# Substitutions in a minibinder against an Acidovorax thioesterase domain-containing protein

The target is a thioesterase domain-containing protein from Acidovorax.

Target sequence: MNGGVIAAGFDAAFVLAGLGHYDSKVVVTLELSVKFLSLALVNESLAFQAHVVRSAKNFSFAEGFLYQAGTVPAQHLAIATAMVAPAR

Starting minibinder: QPRRRDEPFTVELRMEREPDKLILTLYDENGILLRAVADRRKGDRPVIARRRPGPSEAIIEVLLEFMAANFPDDDFGDVIVEVDPQ

In silico complex, binder last:
């Protein structure tokens, strides 16, 4: 699976976590870091999980991981961190 | 209203890809929020079904942008959003 698509999936997941966390209409990504640990298999069901780890008034630190959906999620195919902020 | 600072908000974006179909499912801690399906056999229009009250239009827009920007070769055509009432 293309590394750019993986990064875009994490970015979407982090923005979605930020939207839920801040109950805001607009959230922006200030920083995104991805580590590719294993090859994501072509035509596999994939899952991007993201959550806010630490929150401040104007931004949050979040982390996430990518795994193959429908299996025991013990194997991370990639991990990521981000800073997200509400932008009214 | 914003969530409390120390209460985690976790999401999972699941992506399932088949030859003629792309399925995105958005979960939170309460289960499925949304499911978006683009099916090439049905005229390349994503169908979005809300599973619960609460997802904002901003969340729907993030999902549609992700589909359009990251799978352009899947020929999703003109994207039309259809949202089921909750």
């Amino acid at each position: 699976m293309n590394g750019g698509v993986i990064a875009a999936g994490f970015d979407a997941a982090f923005v979605l976590a930020g939207l839920g966390h801040y109950d805001s209409k607009v959230v922006v990504t200030l920083e995104l870091s991805v580590k590719f640990l294993s090859l994501a298999l072509v035509n596999e069901s994939l899952a991007f999980q993201a959550h806010v780890v630490r929150s401040a008034k104007n931004f949050s630190f979040a982390e996430g991981f990518l795994y193959q959906a429908g299996t025991v999620p013990a194997q991370h195919l990639a991990i990521a961190t981000a800073m997200v902020a509400p932008a009214r | 209203q914003p969530r409390r600072r120390d209460e985690p908000f976790t999401v999972e974006l699941r992506m399932e890809r088949e030859p003629d179909k792309l399925i995105l499912t958005l979960y939170d801690e309460n289960g499925i929020l949304l499911r978006a399906v683009a099916d090439r056999r049905k005229g390349d229009r994503p169908v979005i079904a809300r599973r619960r009250p609460g997802p904002s239009e901003a969340i729907i827009e993030v999902l549609l942008e992700f589909m359009a920007a990251n799978f352009p070769d899947d020929d999703f055509g003109d994207v039309i959003v259809e949202v089921d009432p909750q």

All structures and binding effects described here are computed predictions, and none has been measured.

## The binder's first strand and helix

The first design changes arginine 4 to lysine, glutamate 12 to aspartate and leucine 13 to phenylalanine, a combination predicted to be deleterious. Binder Phe13 keeps its backbone hydrogen bond to target Phe48 and adds packing against that residue, Ala12 and Ala13. Binder Asp12 retains only a hydrogen bond to target Tyr67, while Lys4 makes no lasting contact. Extra packing evidently does not guarantee a better design.

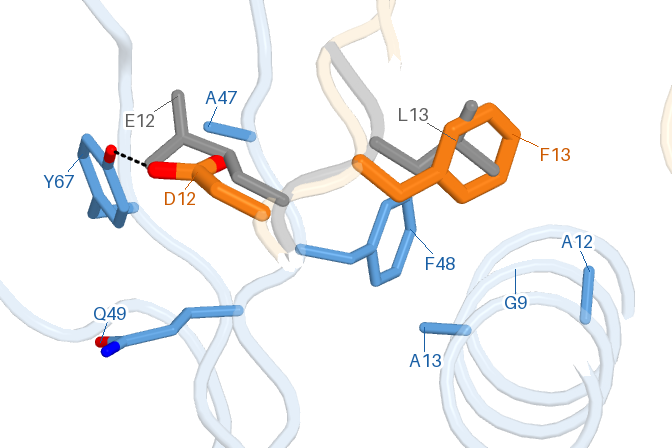
Leucine 13 to phenylalanine and glutamate 12 to aspartate near target Ala12, Phe48 and Tyr67, with old side chains gray, new ones orange and the target blue. Dashes in these pictures mark polar contacts in a single prediction; the text goes by what most predictions agree on, which may be fewer bonds.

Changing arginine 5 to phenylalanine, valine 62 to isoleucine and phenylalanine 66 to tyrosine is predicted to be highly damaging. Binder Phe5 reaches target Ser55 and Ala56, and binder Ile62 trades target Ala12 for Val15. Binder Tyr66 still covers target Ala8, Gly9 and Ala12, but its hydroxyl may suit that nonpolar patch poorly.

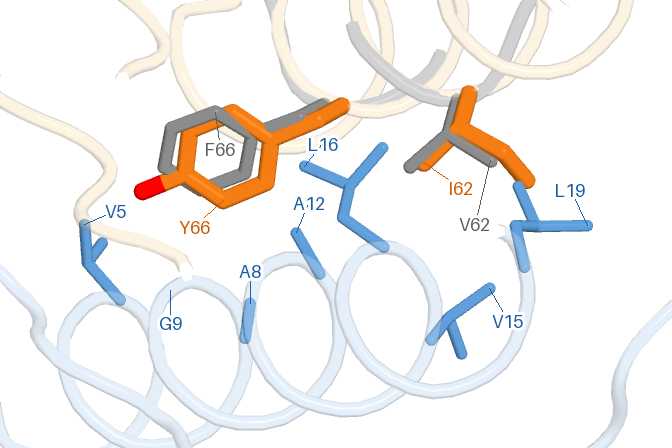
Phenylalanine 66 to tyrosine and valine 62 to isoleucine beside target Ala8, Gly9, Ala12, Val15 and Leu16.

On its own, glutamate 12 to aspartate is predicted to be beneficial. The shorter side chain gives up packing on target Ala47 and Tyr67 but hydrogen bonds to Gln49 and Tyr67, perhaps with less flexibility to lose. Binder Arg14 now packs against target Ala47. This becomes the working design, and suggests that the first design suffered from its other substitutions.

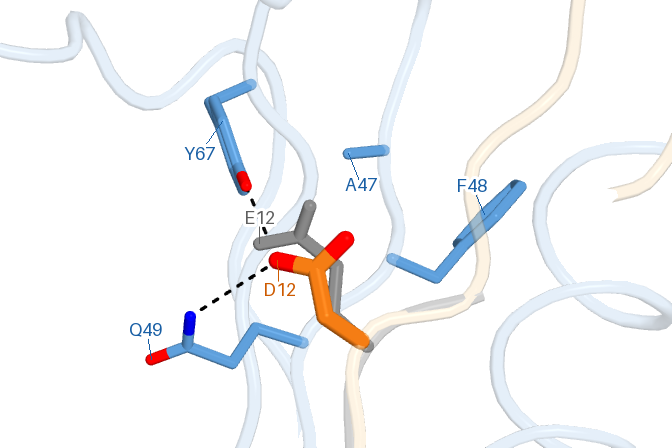
Glutamate 12 to aspartate beside target Ala47, Gln49 and Tyr67.

Next come glutamate 7 to aspartate, leucine 13 to alanine and arginine 17 to methionine, together predicted to be strongly deleterious. The complex cannot be modelled reliably, so there are no new contacts to read. Shrinking binder Leu13 may undermine the strand that pairs with target Phe48, but this is conjecture.

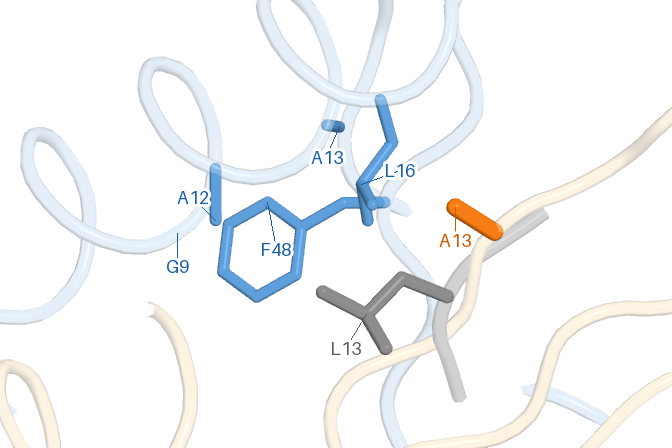
Leucine 13 to alanine, laid onto the earlier pose, near target Ala12, Ala13 and Phe48.

## The binder's loops and the edge of the interface

Glutamine 1 to serine is predicted to be neutral. Binder Gln1 only grazes target Tyr22 and the serine has no persistent partner, so little is at stake. The working design is unchanged.

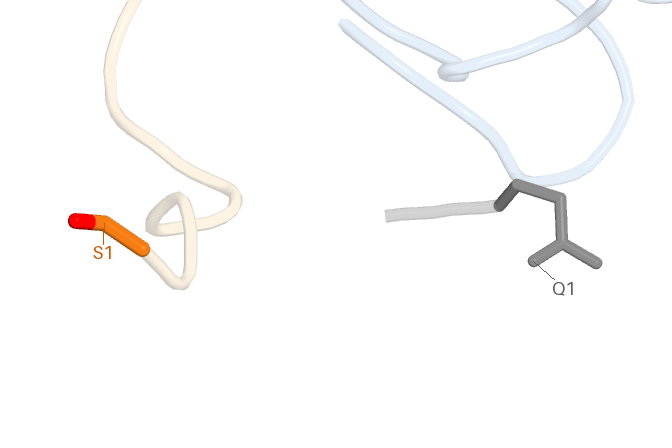
Glutamine 1 to serine, with the old binder laid onto the new pose and no target residue close enough to draw.

Arginine 51 to valine is predicted to be tolerated, without a gain, and is not kept. Neither side chain in this binder loop engages the target steadily.

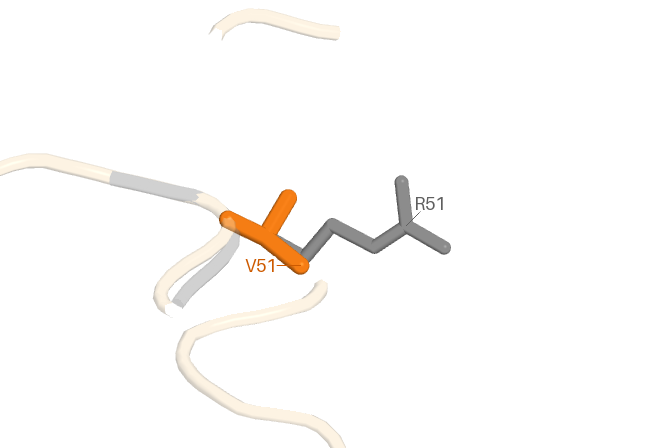
Arginine 51 to valine, with no target residue close enough to draw.

Combining glutamine 1 to serine, arginine 4 to proline and valine 79 to alanine is predicted to be advantageous. Binder Arg4 loses a salt bridge to target Asp23, and none of the new residues holds a steady contact, although binder Phe9 regains packing on target Ala17. Proline may stiffen the loop, but the contacts do not really explain the result. All three enter the working design.

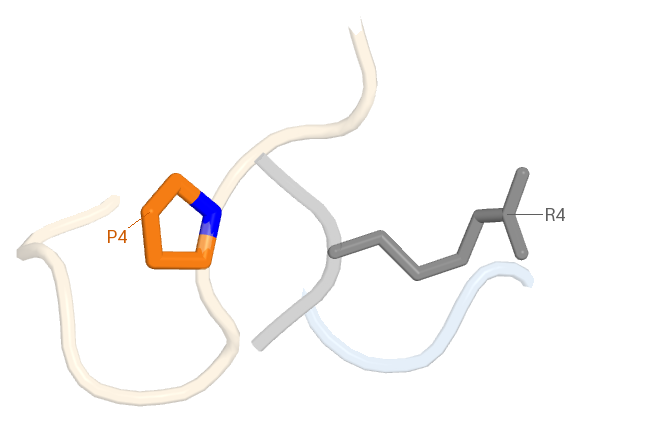
Arginine 4 to proline, with the old binder laid onto the new pose and no target residue close enough to draw.

## Around the target's helical face and neighboring strands

The next design changes phenylalanine 9 to tyrosine, threonine 10 to glutamine and isoleucine 59 to tyrosine, and is predicted to be beneficial. Binder Tyr9 preserves the packing on target Ala17, Gly20 and His21. The longer binder Gln10 hydrogen bonds to target Gln49, which loses its bond to binder Asp12. In the binder's helix, Tyr59 extends the packing from target Leu16 to Leu19 and hydrogen bonds to the Gly20 backbone. The working design takes on all three.

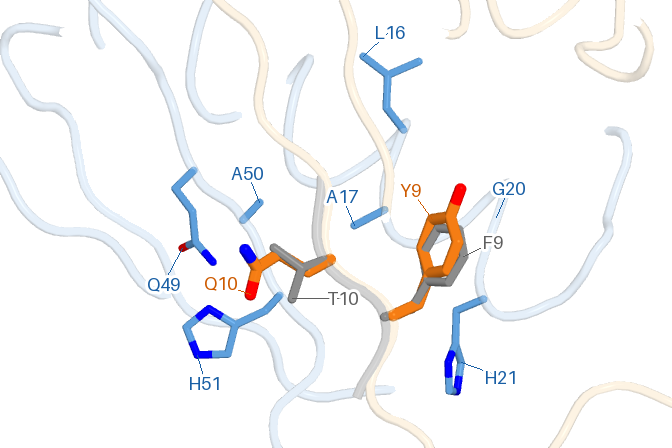
Phenylalanine 9 to tyrosine and threonine 10 to glutamine against target Ala17, Gly20, His21, Gln49 and His51.

A neutral effect is predicted for arginine 50 to valine. This position on the binder's fourth strand has no stable target contact with either residue, and the arginine stays.

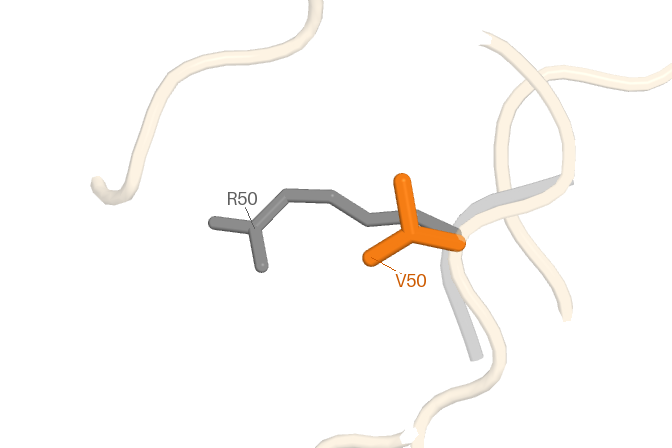
Arginine 50 to valine, with no target residue close enough to draw.

Glutamine 10 to threonine, lysine 42 to arginine and tyrosine 59 to isoleucine are jointly predicted to be very damaging. Binder positions 10 and 59 keep their packing but lose their hydrogen bonds to target Gln49 and Gly20, while position 42 remains out of contact. Binder Asp12 recovers its bond to target Gln49, apparently too little to compensate.

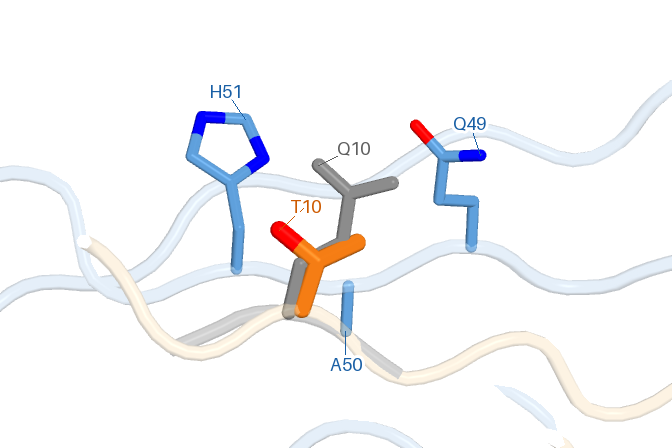
Glutamine 10 to threonine beside target Gln49, Ala50 and His51.

A design with arginine 17 to aspartate, phenylalanine 66 to valine and alanine 69 to leucine is predicted to be severely deleterious. Binder Phe66 spans target Ala8, Gly9, Ala12 and Phe48, whereas valine merely brushes Ala12. Binder Leu69 hardly reaches the target, and Asp17 loses the arginine's faint contacts. A patch of such small target residues probably needs a broad ring to cover it.

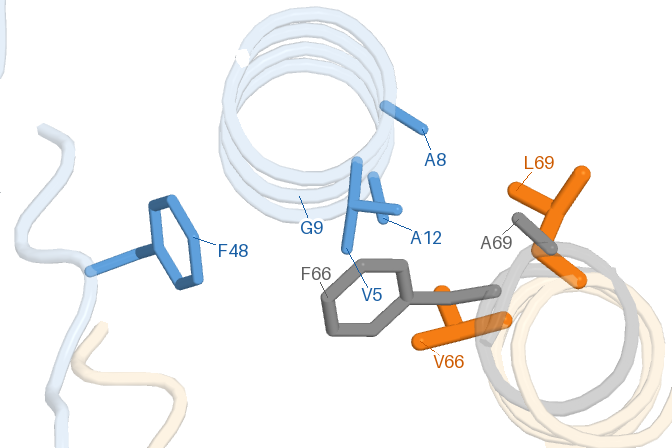
Phenylalanine 66 to valine and alanine 69 to leucine near target Val5, Ala8, Gly9, Ala12 and Phe48.

Made alone, tyrosine 59 to isoleucine is predicted to be damaging. Isoleucine keeps target Leu16 but loses Leu19 and the hydrogen bond to Gly20. Tyrosine likely suits this spot because its ring lies on leucines while its hydroxyl reaches backbone left accessible by glycine. The penalty is smaller than when binder positions 10 and 42 also change, hinting that Gln10 contributes too.

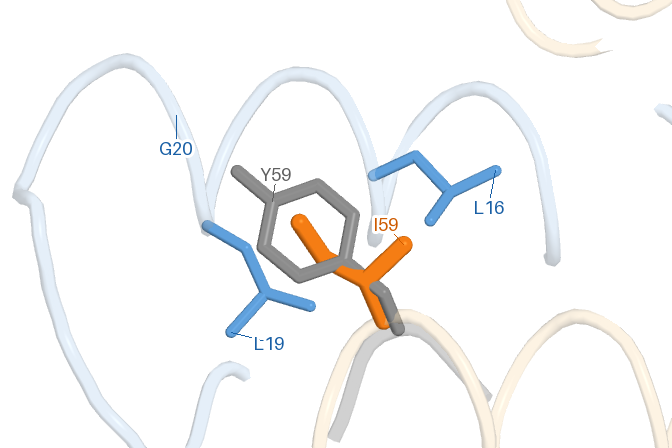
Tyrosine 59 to isoleucine beside target Leu16, Leu19 and Gly20.

Arginine 17 to glutamate, tyrosine 59 to tryptophan and valine 62 to phenylalanine together are predicted to be highly deleterious. Binder Trp59 covers both target leucines but lacks the Gly20 bond, and Glu17 stays peripheral. Binder Phe62 loses target Leu16, and binder Phe66 loses target Phe48. The added bulk may keep the helices from settling together.

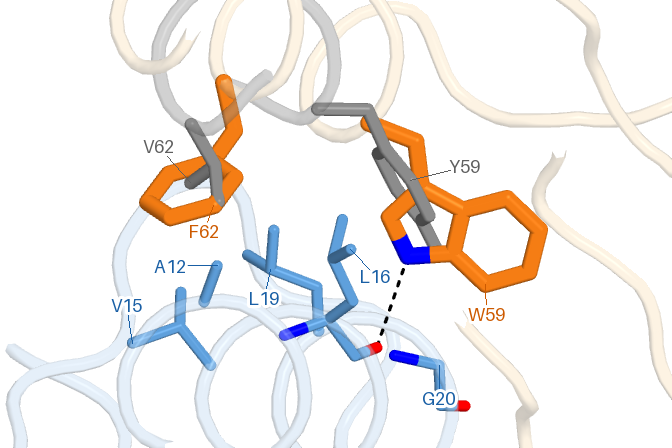
Valine 62 to phenylalanine and tyrosine 59 to tryptophan against target Ala12, Val15, Leu16, Leu19 and Gly20.

Changing valine 11 to leucine, leucine 13 to valine and alanine 58 to glycine is predicted to be strongly damaging. The binder's strand keeps its backbone bonds to target Ala50 and Phe48, and binder Val13 adds packing on target Ala13. Binder Gly58, however, largely loses target Leu19, and glycine tends to destabilize helices. Any of the three could be responsible.

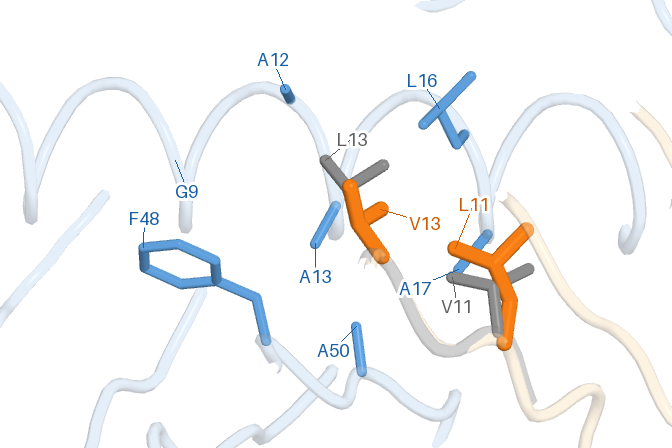
Valine 11 to leucine and leucine 13 to valine near target Ala13, Leu16, Ala17, Phe48 and Ala50.

With tyrosine 9 to leucine, valine 62 to serine and asparagine 70 to aspartate, the effect is predicted to be markedly deleterious. Binder Leu9 loses target Ala17, and the small, polar Ser62 loses target Ala12 and Val15. Binder Asp70 packs on target Val5, bringing a charge to a nonpolar residue. Poorer hydrophobic coverage is a plausible cause.

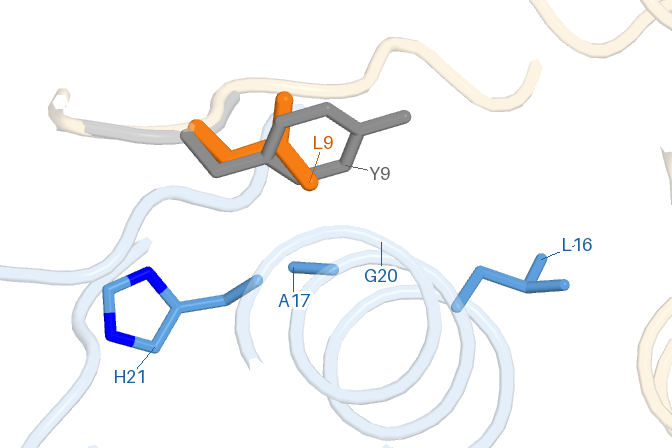
Tyrosine 9 to leucine beside target Ala17, Gly20 and His21.

## Along the paired strands and the adjoining helix

Methionine 15 to phenylalanine is predicted to be deleterious. Both residues pack on target Met1 and Leu46 and share a backbone hydrogen bond with Leu46. Elsewhere, binder Phe66 loses target Phe48, while binder Ala58 and Asn70 pick up contacts. The rigid ring may shift a fit that flexible methionine accommodates.

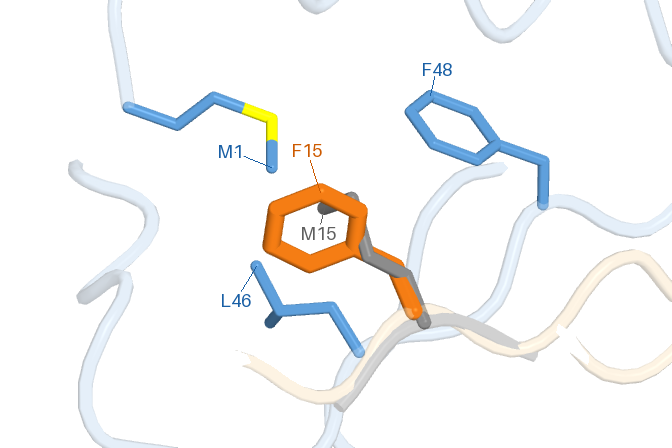
Methionine 15 to phenylalanine near target Met1, Leu46 and Phe48.

Leucine 64 to isoleucine is predicted to be tolerated, with no advantage, and is not carried forward. Although it lies in the binder's contacting helix, this position has no steady target partner before or after.

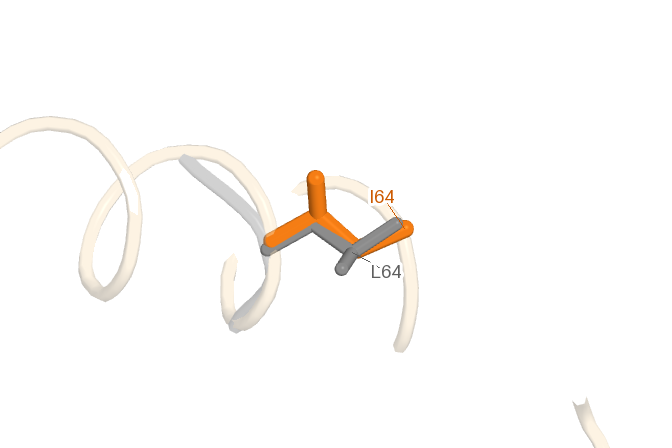
Leucine 64 to isoleucine, with no target residue close enough to draw.

Aspartate 12 to glutamate, proline 46 to isoleucine and tyrosine 59 to isoleucine are together predicted to be damaging. Binder Glu12 regains packing on target Ala47 and Tyr67, but binder Gln10, Met15 and Phe66 each lose a contact, and Ile46 makes none. Binder Ile59 again lacks the bond to target Gly20, and that substitution alone could account for the result.

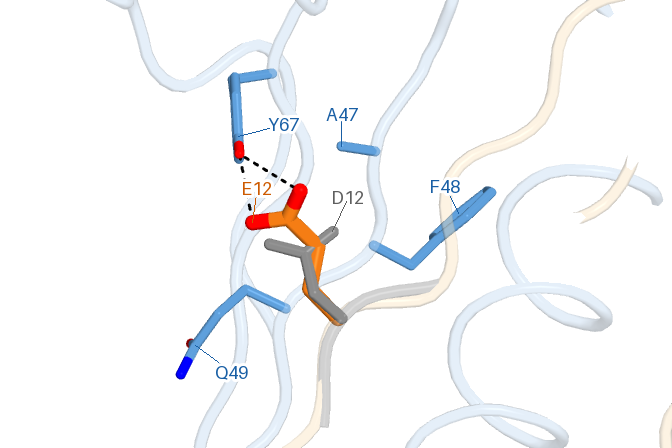
Aspartate 12 to glutamate beside target Ala47, Gln49 and Tyr67.

A design carrying tyrosine 9 to tryptophan, leucine 13 to tyrosine and phenylalanine 66 to tyrosine is predicted to be severely damaging. No trustworthy binding arrangement emerges. All three enlarge binder residues at the interface, and the two hydroxyls might crowd the nonpolar area around target Ala12 and Phe48, though the cause is uncertain.

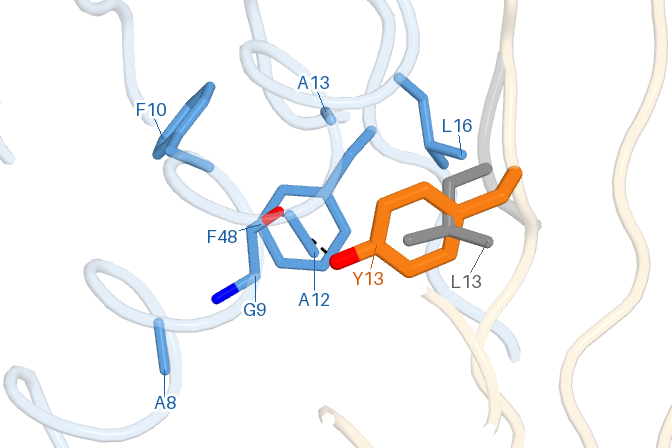
Leucine 13 to tyrosine near target Gly9, Ala12, Ala13, Leu16 and Phe48.

## What this target wants from a binder

The best design overall is the working design, which carries Ser1, Pro4, Tyr9, Gln10, Asp12, Tyr59 and Ala79. It is predicted to bind far better than the starting minibinder, with a confidently modelled interface.

Final minibinder: SPRPRDEPYQVDLRMEREPDKLILTLYDENGILLRAVADRRKGDRPVIARRRPGPSEAYIEVLLEFMAANFPDDDFGDAIVEVDPQ

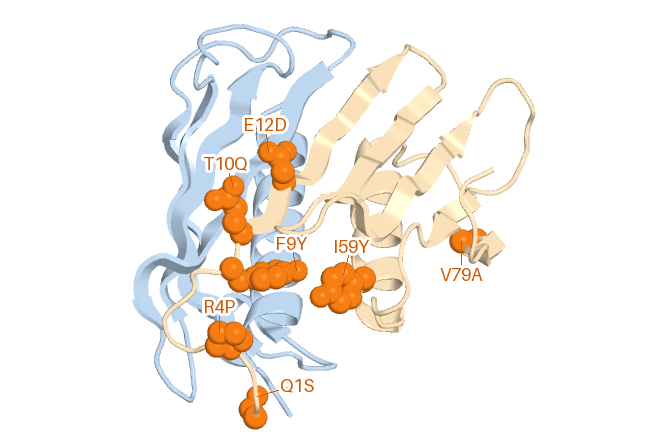
The whole final complex, with the target pale blue, the binder pale orange and side chains that differ from the start as orange spheres.

The predictions favor a binder that pairs with the target's strand through backbone hydrogen bonds from positions 9, 11, 13 and 15 to target Val52, Ala50, Phe48 and Leu46. Along this stretch they favor an aromatic ring at 9, moderate aliphatic side chains at 11 and 13, and flexible methionine at 15. Between these, polar Gln10 and Asp12 meet target Gln49 and Tyr67.

Against the target's helix, they favor Tyr59 for its packing and its bond to Gly20, compact nonpolar residues at 58 and 62, and Phe66 over the alanine and glycine patch. Single substitutions directly support Asp12, Met15 and Tyr59; the other preferences are inferred from combinations.

The predictions argue against replacing Leu13, adding bulk at 15 or 62, giving up the hydroxyl at 59, or making 62 or 66 smaller or more polar. The single substitutions at peripheral positions 1, 50, 51 and 64 make little predicted difference.